# Designing a minibinder for a Deinococcus phage tail assembly chaperone

Target, a phage tail assembly chaperone from Deinococcus: MTAKKKYTWQEVTNEPRGQFRVGDREFNDQDFTRRERADLYKALPGDPPLEELLLAILNARKIDPLHKDVDQEWLDANLSDKAVMRVLERVAPLIGLKLTTNEQAAESS

Starting binder: HAEELERLAKEAIRLARRVGNPEKVFQLRFLLQVIRIAAEELPAGEAEAIMRNLEDIIERLFRELEEEERRRRRRRSN

Computed backbone of the complex, before any changes:
């Protein structure tokens, strides 16, 4: 009945906002702090390809500190066309962007 | 239309660097690469939908950067 109150407080306070998986790795989708954004900018020279941008974002959001950084070889092994766009949609909010595709939120599957 | 959006994003990146806004530089570089992937990998219908979304975002960022440039010029002038 009044489920809207009780567990919302605890879940917001004690949990990350969400997680997503790419291949065999899990990442969190917490917004970047201003410091983290500044660090990403410094690490990315010139006009880097998407893979460098994506790797920098993903490595900043690893859930398991025991895993080594993901790299280009891992991207090549784990990304398909659809996975690329889904990953881009998932990470864009972390850097303050919303990407919208033809697929709406009404699509549950 | 992808070529037009790439040009707009690159112009916006130059402006973002000129005003010293590294957050928007990063956002625009990300969007530039999304344009390239969408043009190459998505079916035409999905590509059109995301291109309209990207155009709206890039135009908004560009206007914000123009406002930032004006505010920073006023403060530096005095």
């Amino acid at each position: 009945m009044t489920a809207k109150k009780k567990y919302t407080w605890q879940e917001v306070t004690n949990e990350p906002r969400g997680q997503f998986r790419v291949g065999d790795r899990e990442f969190n989708d917490q917004d970047f702090t201003r410091r983290e954004r500044a660090d990403l900018y410094k690490a990315l020279p010139g006009d880097p390809p998407l893979e460098e941008l994506l790797l920098a974002i993903l490595n900043a959001r690893k859930i398991d500190p025991l895993h080594k950084d993901v790299d280009q070889e891992w991207l090549d092994a784990n990304l398909s066309d659809k996975a690329v766009m889904r990953v881009l949609e998932r990470v864009a909010p972390l850097i303050g962007l919303k990407l919208t595709t033809n697929e709406q939120a009404a699509e549950s599957s | 239309h992808a070529e037009e959006l790439e040009r707009l994003a690159k112009e916006a990146i130059r402006l973002a660097r000129r005003v010293g806004n590294p957050e928007k530089v990063f956002q625009l570089r990300f969007l530039l690469q999304v344009i390239r992937i969408a043009a190459e990998e998505l079916p035409a219908g999905e590509a059109e939908a995301i291109m309209r979304n990207l155009e709206d975002i890039i135009e908004r960022l560009f206007r914000e950067l123009e406002e930032e440039e004006r505010r920073r010029r006023r403060r530096r002038s005095n």

All structures here are computed models, so every effect on binding is a prediction rather than a measurement.

## Trial 1: p.Glu23Gln

The mutation p.Glu23Gln is expected to hurt. In the binder's second helix, Glu23 forms a salt bridge with target Arg37. Glutamine has a similar shape but no charge, which may cost that attraction. The mutant cannot be placed reliably on the target, however, so the explanation is tentative. The starting design remains the incumbent.

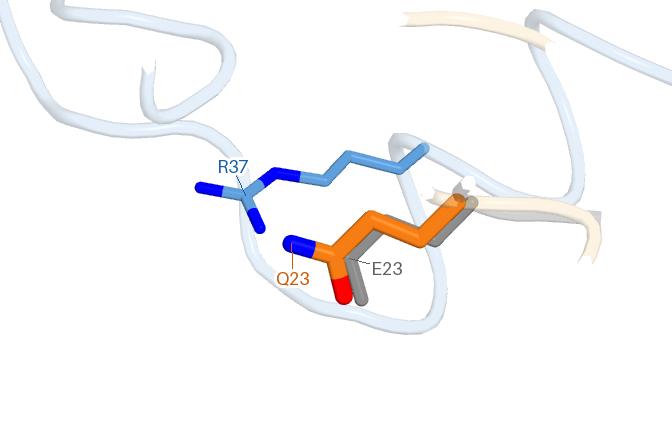
Position 23 in p.Glu23Gln beside target Arg37, with the old side chain gray, the new one orange and the target blue. These views use one predicted model apiece and draw its polar contacts as dashes; the description keeps to bonds found in a majority of the models.

## Trial 2: p.Leu42Met

Little change is expected from p.Leu42Met. In the loop after the second helix, leucine and methionine both rest against target Met85, suggesting that either hydrophobic side chain serves. Binder Glu23 no longer packs against target Arg37. Leu42 stays.

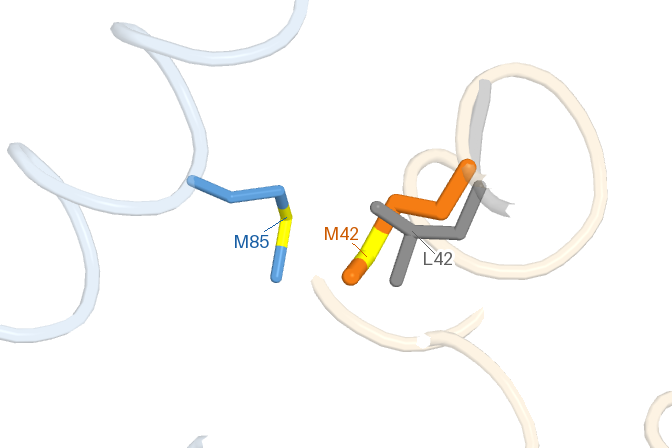
The p.Leu42Met mutation with target Met85.

## Trial 3: p.Val25Asn

The mutation p.Val25Asn is expected to help, and it enters the incumbent. Val25, in the second helix, lies against target Tyr41, whereas the polar asparagine finds no lasting partner. Binder Glu23 also loses its packing with target Arg37. These lost contacts do not explain the gain.

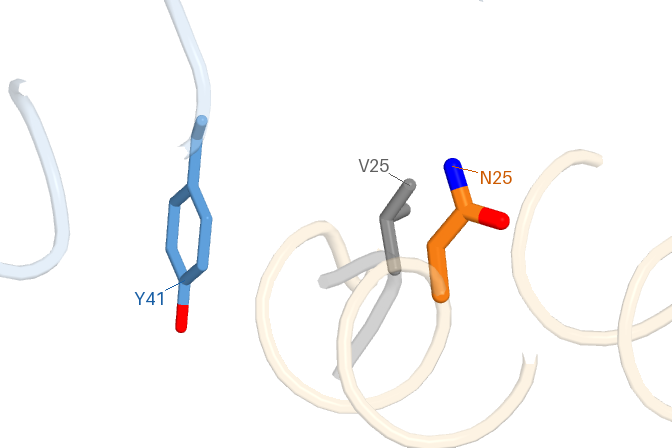
The p.Val25Asn mutation with target Tyr41.

## Trial 4: p.Gln33Leu

Next, p.Gln33Leu is expected to help and is carried forward. Midway along the second helix, Gln33 hydrogen-bonds to the backbone of target Pro48 and touches Pro49, Leu50 and Leu53. Leucine gives up that bond and sits against target Leu50, Glu51 and Leu88. This largely hydrophobic surface probably suits it better than a polar amide.

Elsewhere, binder Arg17 gains a hydrogen bond to the target's Gly46 backbone and a salt bridge with Asp47, and binder Phe26 reaches target Ile57. Binder Pro22 and Ile37 part from target Tyr41 and Leu50, respectively.

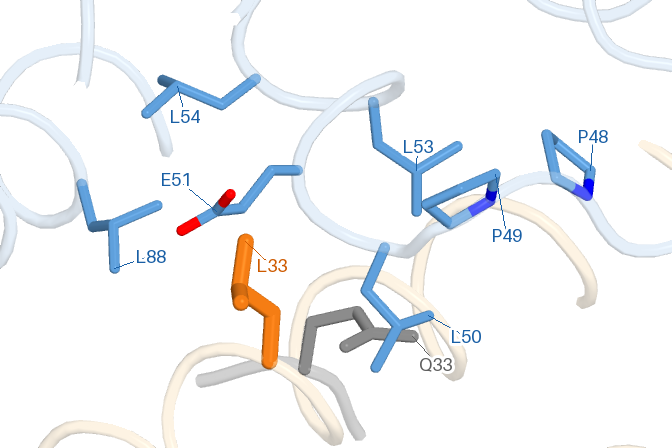
The p.Gln33Leu mutation among target Pro48, Leu50, Glu51, Leu53 and Leu88.

## Trial 5: p.Arg29Glu

Reversing a charge with p.Arg29Glu is expected to hurt. From the second helix, Arg29 packs against target Asp47 and Leu50 and hydrogen-bonds to the Pro48 backbone. Glutamate loses these interactions and brings a negative charge near Asp47, so repulsion is a likely cause. Binder Ala38 newly touches target Met85, but the incumbent keeps Arg29.

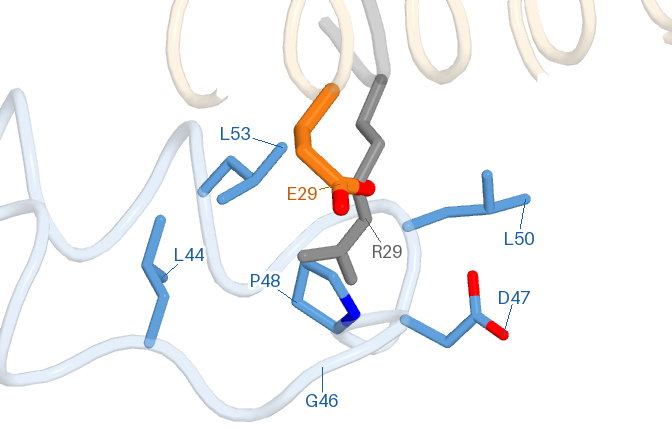
The p.Arg29Glu mutation near target Asp47, Pro48 and Leu50.

## Trial 6: p.Ile57Phe

The mutation p.Ile57Phe is expected to hurt and is dropped. Binder Ile57, in the third helix, only grazes the target loop from Leu97 to Leu99. Phenylalanine settles against Leu97, but binder Asn53 loses both its contact with target Leu99 and its hydrogen bond to the Thr100 backbone. The bulky ring may disturb how the helix meets this loop.

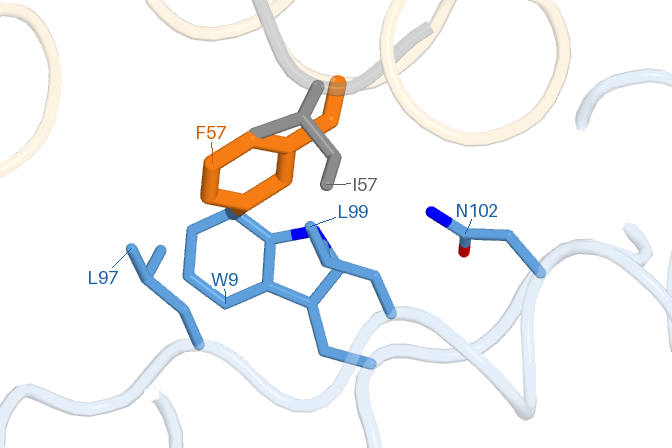
The p.Ile57Phe mutation near target Leu97 and Leu99, with the old binder overlaid on the new pose.

## Trial 7: p.Arg29Lys/p.Glu41Gln/p.Ile57Phe

Together, p.Arg29Lys/p.Glu41Gln/p.Ile57Phe are expected to hurt, and none is kept. Lys29 still touches target Leu50, but its backbone hydrogen bond goes to Gly46 instead of Pro48. At the end of the second helix, Gln41 replaces a like-charge pairing with target Asp81 by a hydrogen bond. Phe57 again meets target Leu97.

Binder Arg17, Phe26 and Asn53 lose interactions with target Gly46, Leu44 and Leu99, respectively. Phe57 is a plausible culprit, since it is unfavorable alone, but the other mutations may contribute.

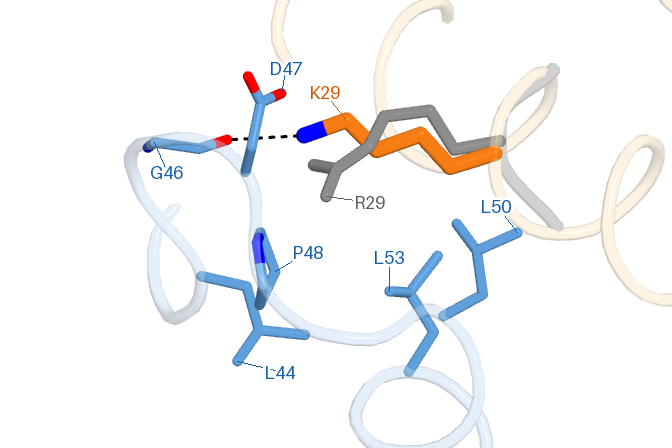
The p.Arg29Lys mutation near target Gly46, Asp47, Pro48 and Leu50.

## Trial 8: p.Arg29Asn/p.Asn53Gln/p.Arg76Gly

The combination p.Arg29Asn/p.Asn53Gln/p.Arg76Gly is expected to make little difference, so the incumbent stands. Asn29 lies against target Pro48 and Leu50 without arginine's hydrogen bond. Gln53 keeps the bond to target Thr100 but loses asparagine's packing. Position 76, near the binder's C-terminus, makes no stable contact either way.

Binder Arg17 trades its salt bridge with target Asp47 for packing against Gly46, and binder Ile50 leaves target Met85. A positive charge at 29 seems dispensable, unless opposing effects cancel.

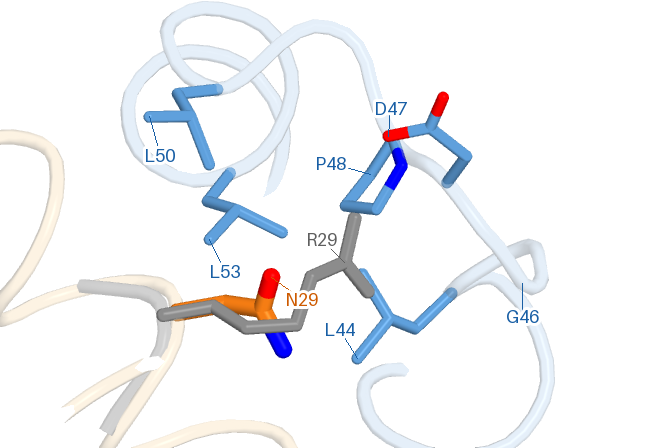
The p.Arg29Asn mutation near target Asp47, Pro48 and Leu50.

## Trial 9: p.Leu31Lys/p.Asn53Glu

The pair p.Leu31Lys/p.Asn53Glu is expected to hurt and is set aside. Lys31, in the second helix, still touches target Leu97 but brings a charge to a hydrophobic spot. Glu53 loses hold of target Leu99 and Thr100; unlike asparagine, its charged side chain cannot donate a hydrogen bond.

Binder Phe30 slips off target Ala92 and Leu97, and Arg17 loses its bond to target Gly46, although binder Pro22, Asn25 and Gln27 gain contacts. Either mutation could be responsible.

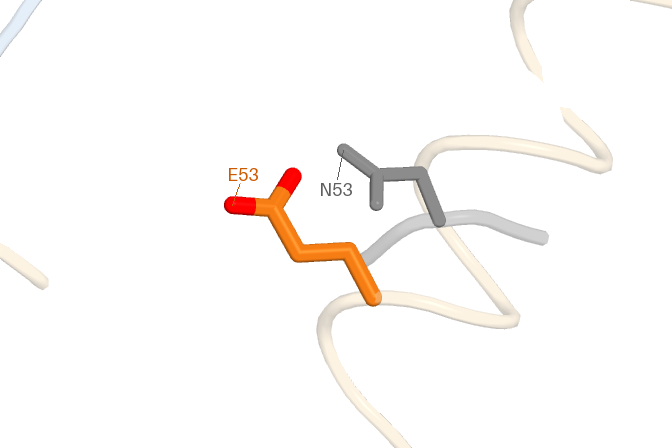
The p.Asn53Glu mutation with the old binder overlaid on the new pose and no target residue near enough to draw.

## Trial 10: p.Arg29Phe/p.Phe30Leu/p.Leu33Met

The set p.Arg29Phe/p.Phe30Leu/p.Leu33Met is expected to hurt badly and is rejected. In the incumbent, Phe30 fills a hydrophobic patch formed by target Ile57, Leu88, Val91, Ala92, Ile95 and Leu97. Leucine may underfill it, while Phe29 removes arginine's hydrogen-bonding group and Met33 alters a neighboring hydrophobic contact. The model yields no trustworthy arrangement, and the three effects cannot be separated.

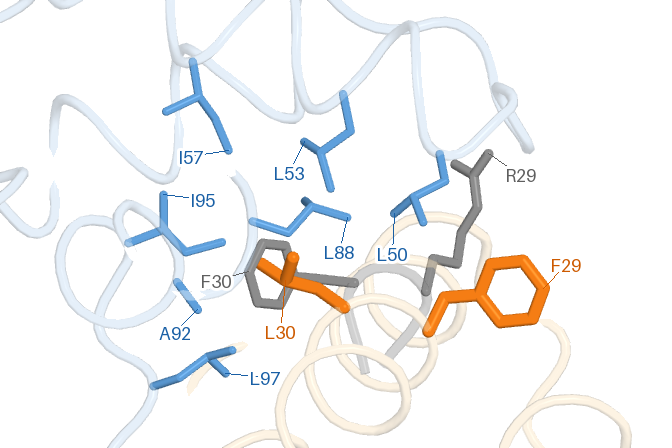
The p.Arg29Phe/p.Phe30Leu mutations with target Leu50, Ile57, Leu88, Ile95 and Leu97.

## Trial 11: p.Glu41Ala/p.Asn53Gln/p.Leu54Ile

The mutations p.Glu41Ala/p.Asn53Gln/p.Leu54Ile are expected to help, and all join the incumbent. Ala41 stays against target Asp81 without glutamate's negative charge. In the third helix, Gln53 preserves the bond to target Thr100, and Ile54 brushes target Leu99 as lightly as leucine does.

Binder Arg17 loses its bond to target Gly46, and binder Ile50 leaves target Met85. Reduced repulsion is a reasonable explanation for the gain, though no mutation is isolated.

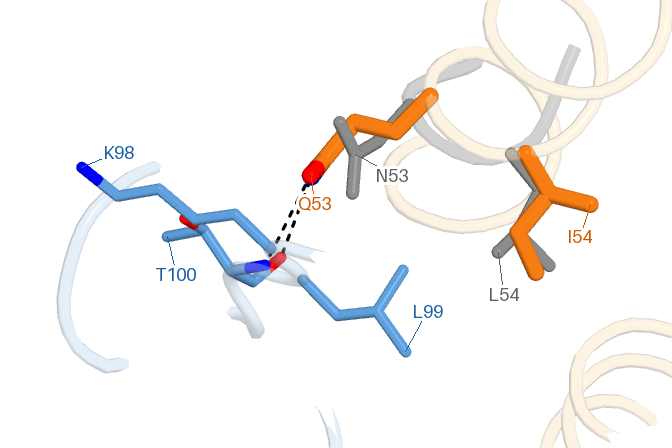
The p.Asn53Gln/p.Leu54Ile mutations beside target Lys98, Leu99 and Thr100.

## Trial 12: p.Leu31Phe

On its own, p.Leu31Phe is expected to hurt, so Leu31 stays. Phenylalanine retains leucine's contact with target Leu97 and also reaches Leu99, which binder Ile54 now packs against too. The added contacts do not account for the decline.

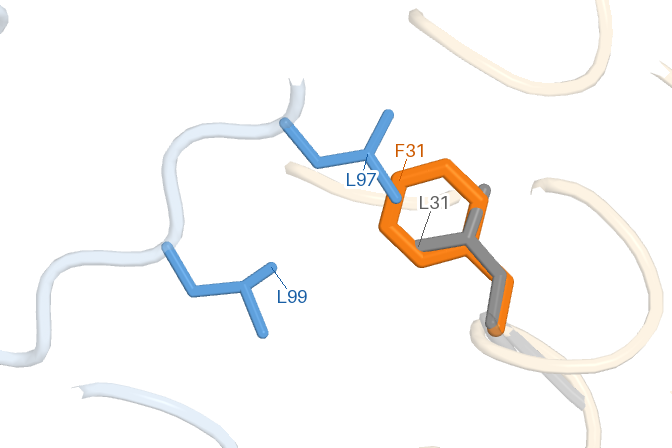
The p.Leu31Phe mutation with target Leu97 and Leu99.

## Trial 13: p.Glu40Gln/p.Glu46Val/p.Gln53Met

No real change is expected from p.Glu40Gln/p.Glu46Val/p.Gln53Met, and the incumbent holds. Late in the second helix, Gln40 removes a negative charge near target Asp81 but finds no partner. In the third helix, Val46 trades a hydrogen bond with target Asn102 for packing against Thr101, and Met53 trades the bond to target Thr100 for packing against Leu97.

Binder Ile37 gains target Asp81, while binder Ala41 and Leu42 lose target Asp81 and Met85, respectively. Gains and losses may balance.

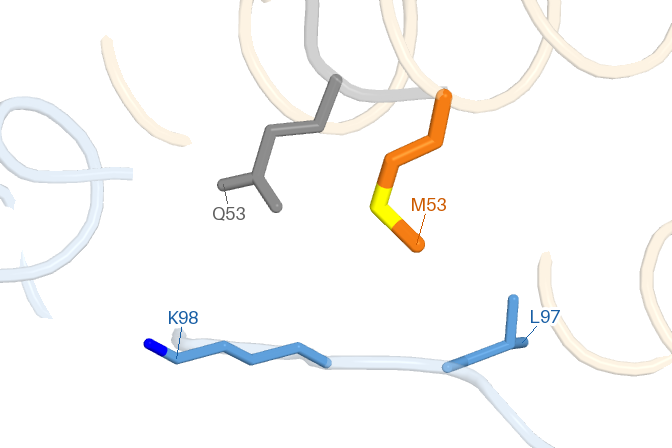
The p.Gln53Met mutation near target Leu97 and Lys98, with the old binder overlaid on the new pose.

## Trial 14: p.Leu33Ile/p.Gln53Arg

Combining p.Leu33Ile/p.Gln53Arg is expected to hurt, and neither is retained. Ile33 keeps target Leu50 and Leu88 but exchanges Glu51 for Leu53. Arg53 moves the backbone hydrogen bond from target Thr100 to Lys98 and touches Leu99. Binder Ile37 loses target Val84. Isoleucine's branching close to the backbone or arginine's bulk and charge could each worsen the fit.

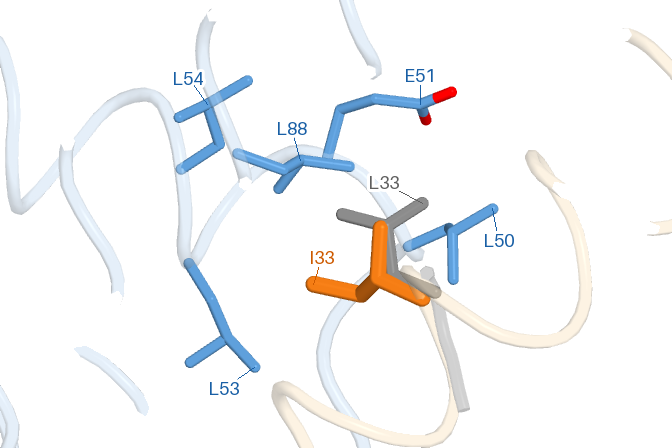
The p.Leu33Ile mutation among target Leu50, Glu51, Leu53 and Leu88.

## Trial 15: p.Glu40Val/p.Ile50Leu

The pair p.Glu40Val/p.Ile50Leu is expected to help and is adopted. Val40 rests against target Asp81, where glutamate places a like charge. In the third helix, binder Ile50 only skims the target, whereas leucine packs against target Met85 and Leu99. Binder Arg17 regains its bond to target Gly46. Less repulsion and closer hydrophobic packing may both contribute.

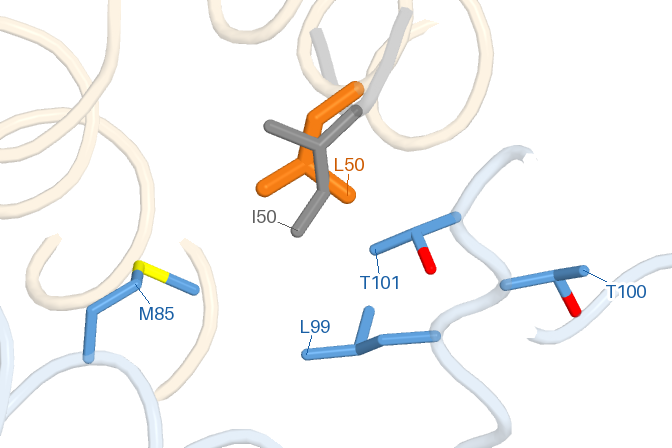
The p.Ile50Leu mutation with target Met85, Leu99, Thr100 and Thr101.

## Trial 16: p.Leu33Ala/p.Ala41Glu/p.Ile54Val

The mutations p.Leu33Ala/p.Ala41Glu/p.Ile54Val are expected to hurt severely and are discarded. Ala33 keeps target Leu50 but cannot reach Glu51 or Leu88. Glu41 restores the negative charge beside target Asp81 and loses Lys82, while Val54 withdraws from target Leu99.

Binder Arg17, Arg29 and Leu32 also lose interactions, although binder Phe26 and Ile37 gain target Leu44 and Leu50, respectively. Poorer filling and renewed repulsion are both plausible causes.

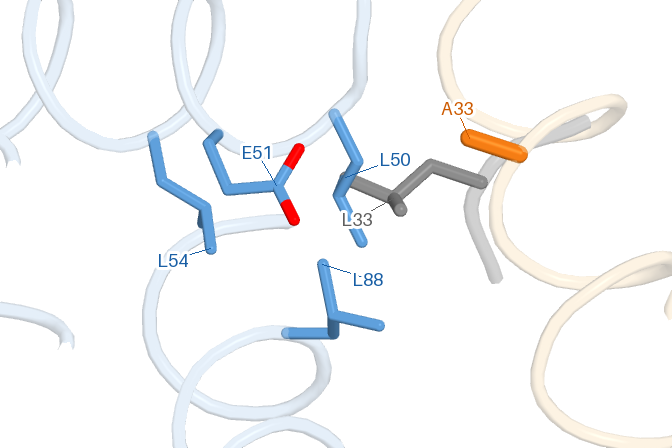
The p.Leu33Ala mutation among target Leu50, Glu51, Leu54 and Leu88.

## The overall best design

The incumbent from trial 15 is the best design, predicted to bind far better than the start, with a confidently modeled interface. It carries p.Val25Asn/p.Gln33Leu/p.Glu40Val/p.Glu41Ala/p.Ile50Leu/p.Asn53Gln/p.Leu54Ile.

Final binder: HAEELERLAKEAIRLARRVGNPEKNFQLRFLLLVIRIAAVALPAGEAEALMRQIEDIIERLFRELEEEERRRRRRRSN

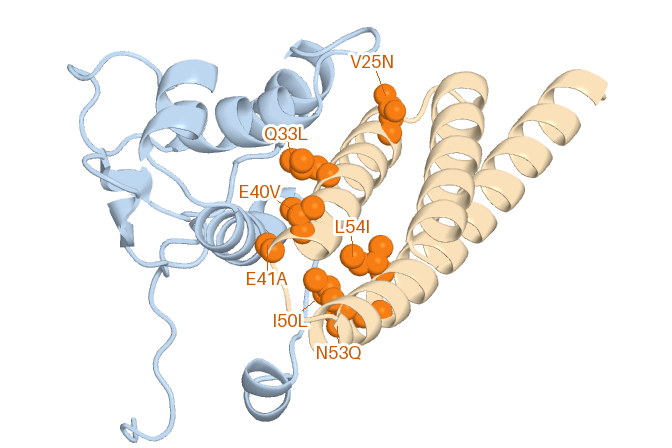
The final complex, with the target pale blue, the binder pale orange and side chains that differ from the start as orange spheres.

## What this target wants from a binder

The predictions favor a hydrophobic face on the binder's second helix. Aromatic Phe26 and Phe30 cover the target surface around Ile57 and Ile95, while aliphatic Leu33, Val34 and Ile37 converge on target Leu88. Leucine at 33 has direct support from a single mutation. Binder Leu31 covers target Leu97, and binder Leu50 spans target Met85 and Leu99.

Polar residues hold the edges. Binder Arg17 pairs with target Asp47, while binder Gln27, Arg29 and Gln53 hydrogen-bond to the target backbone at Ile95, Leu44 and Thr100, respectively. Asparagine is favored over valine at binder position 25, and glutamate over glutamine at 23, though neither preference is firmly explained.

Near target Asp81, the predictions favor small, uncharged side chains at binder positions 40 and 41, on evidence from combined mutations. They disfavor glutamate at 29, near target Asp47, and phenylalanine at binder positions 31 and 57, even though it adds packing. Shrinking residue 30 or 33, or placing a charge at 31 or 53, appears only in unfavorable combinations and is best treated as a risk.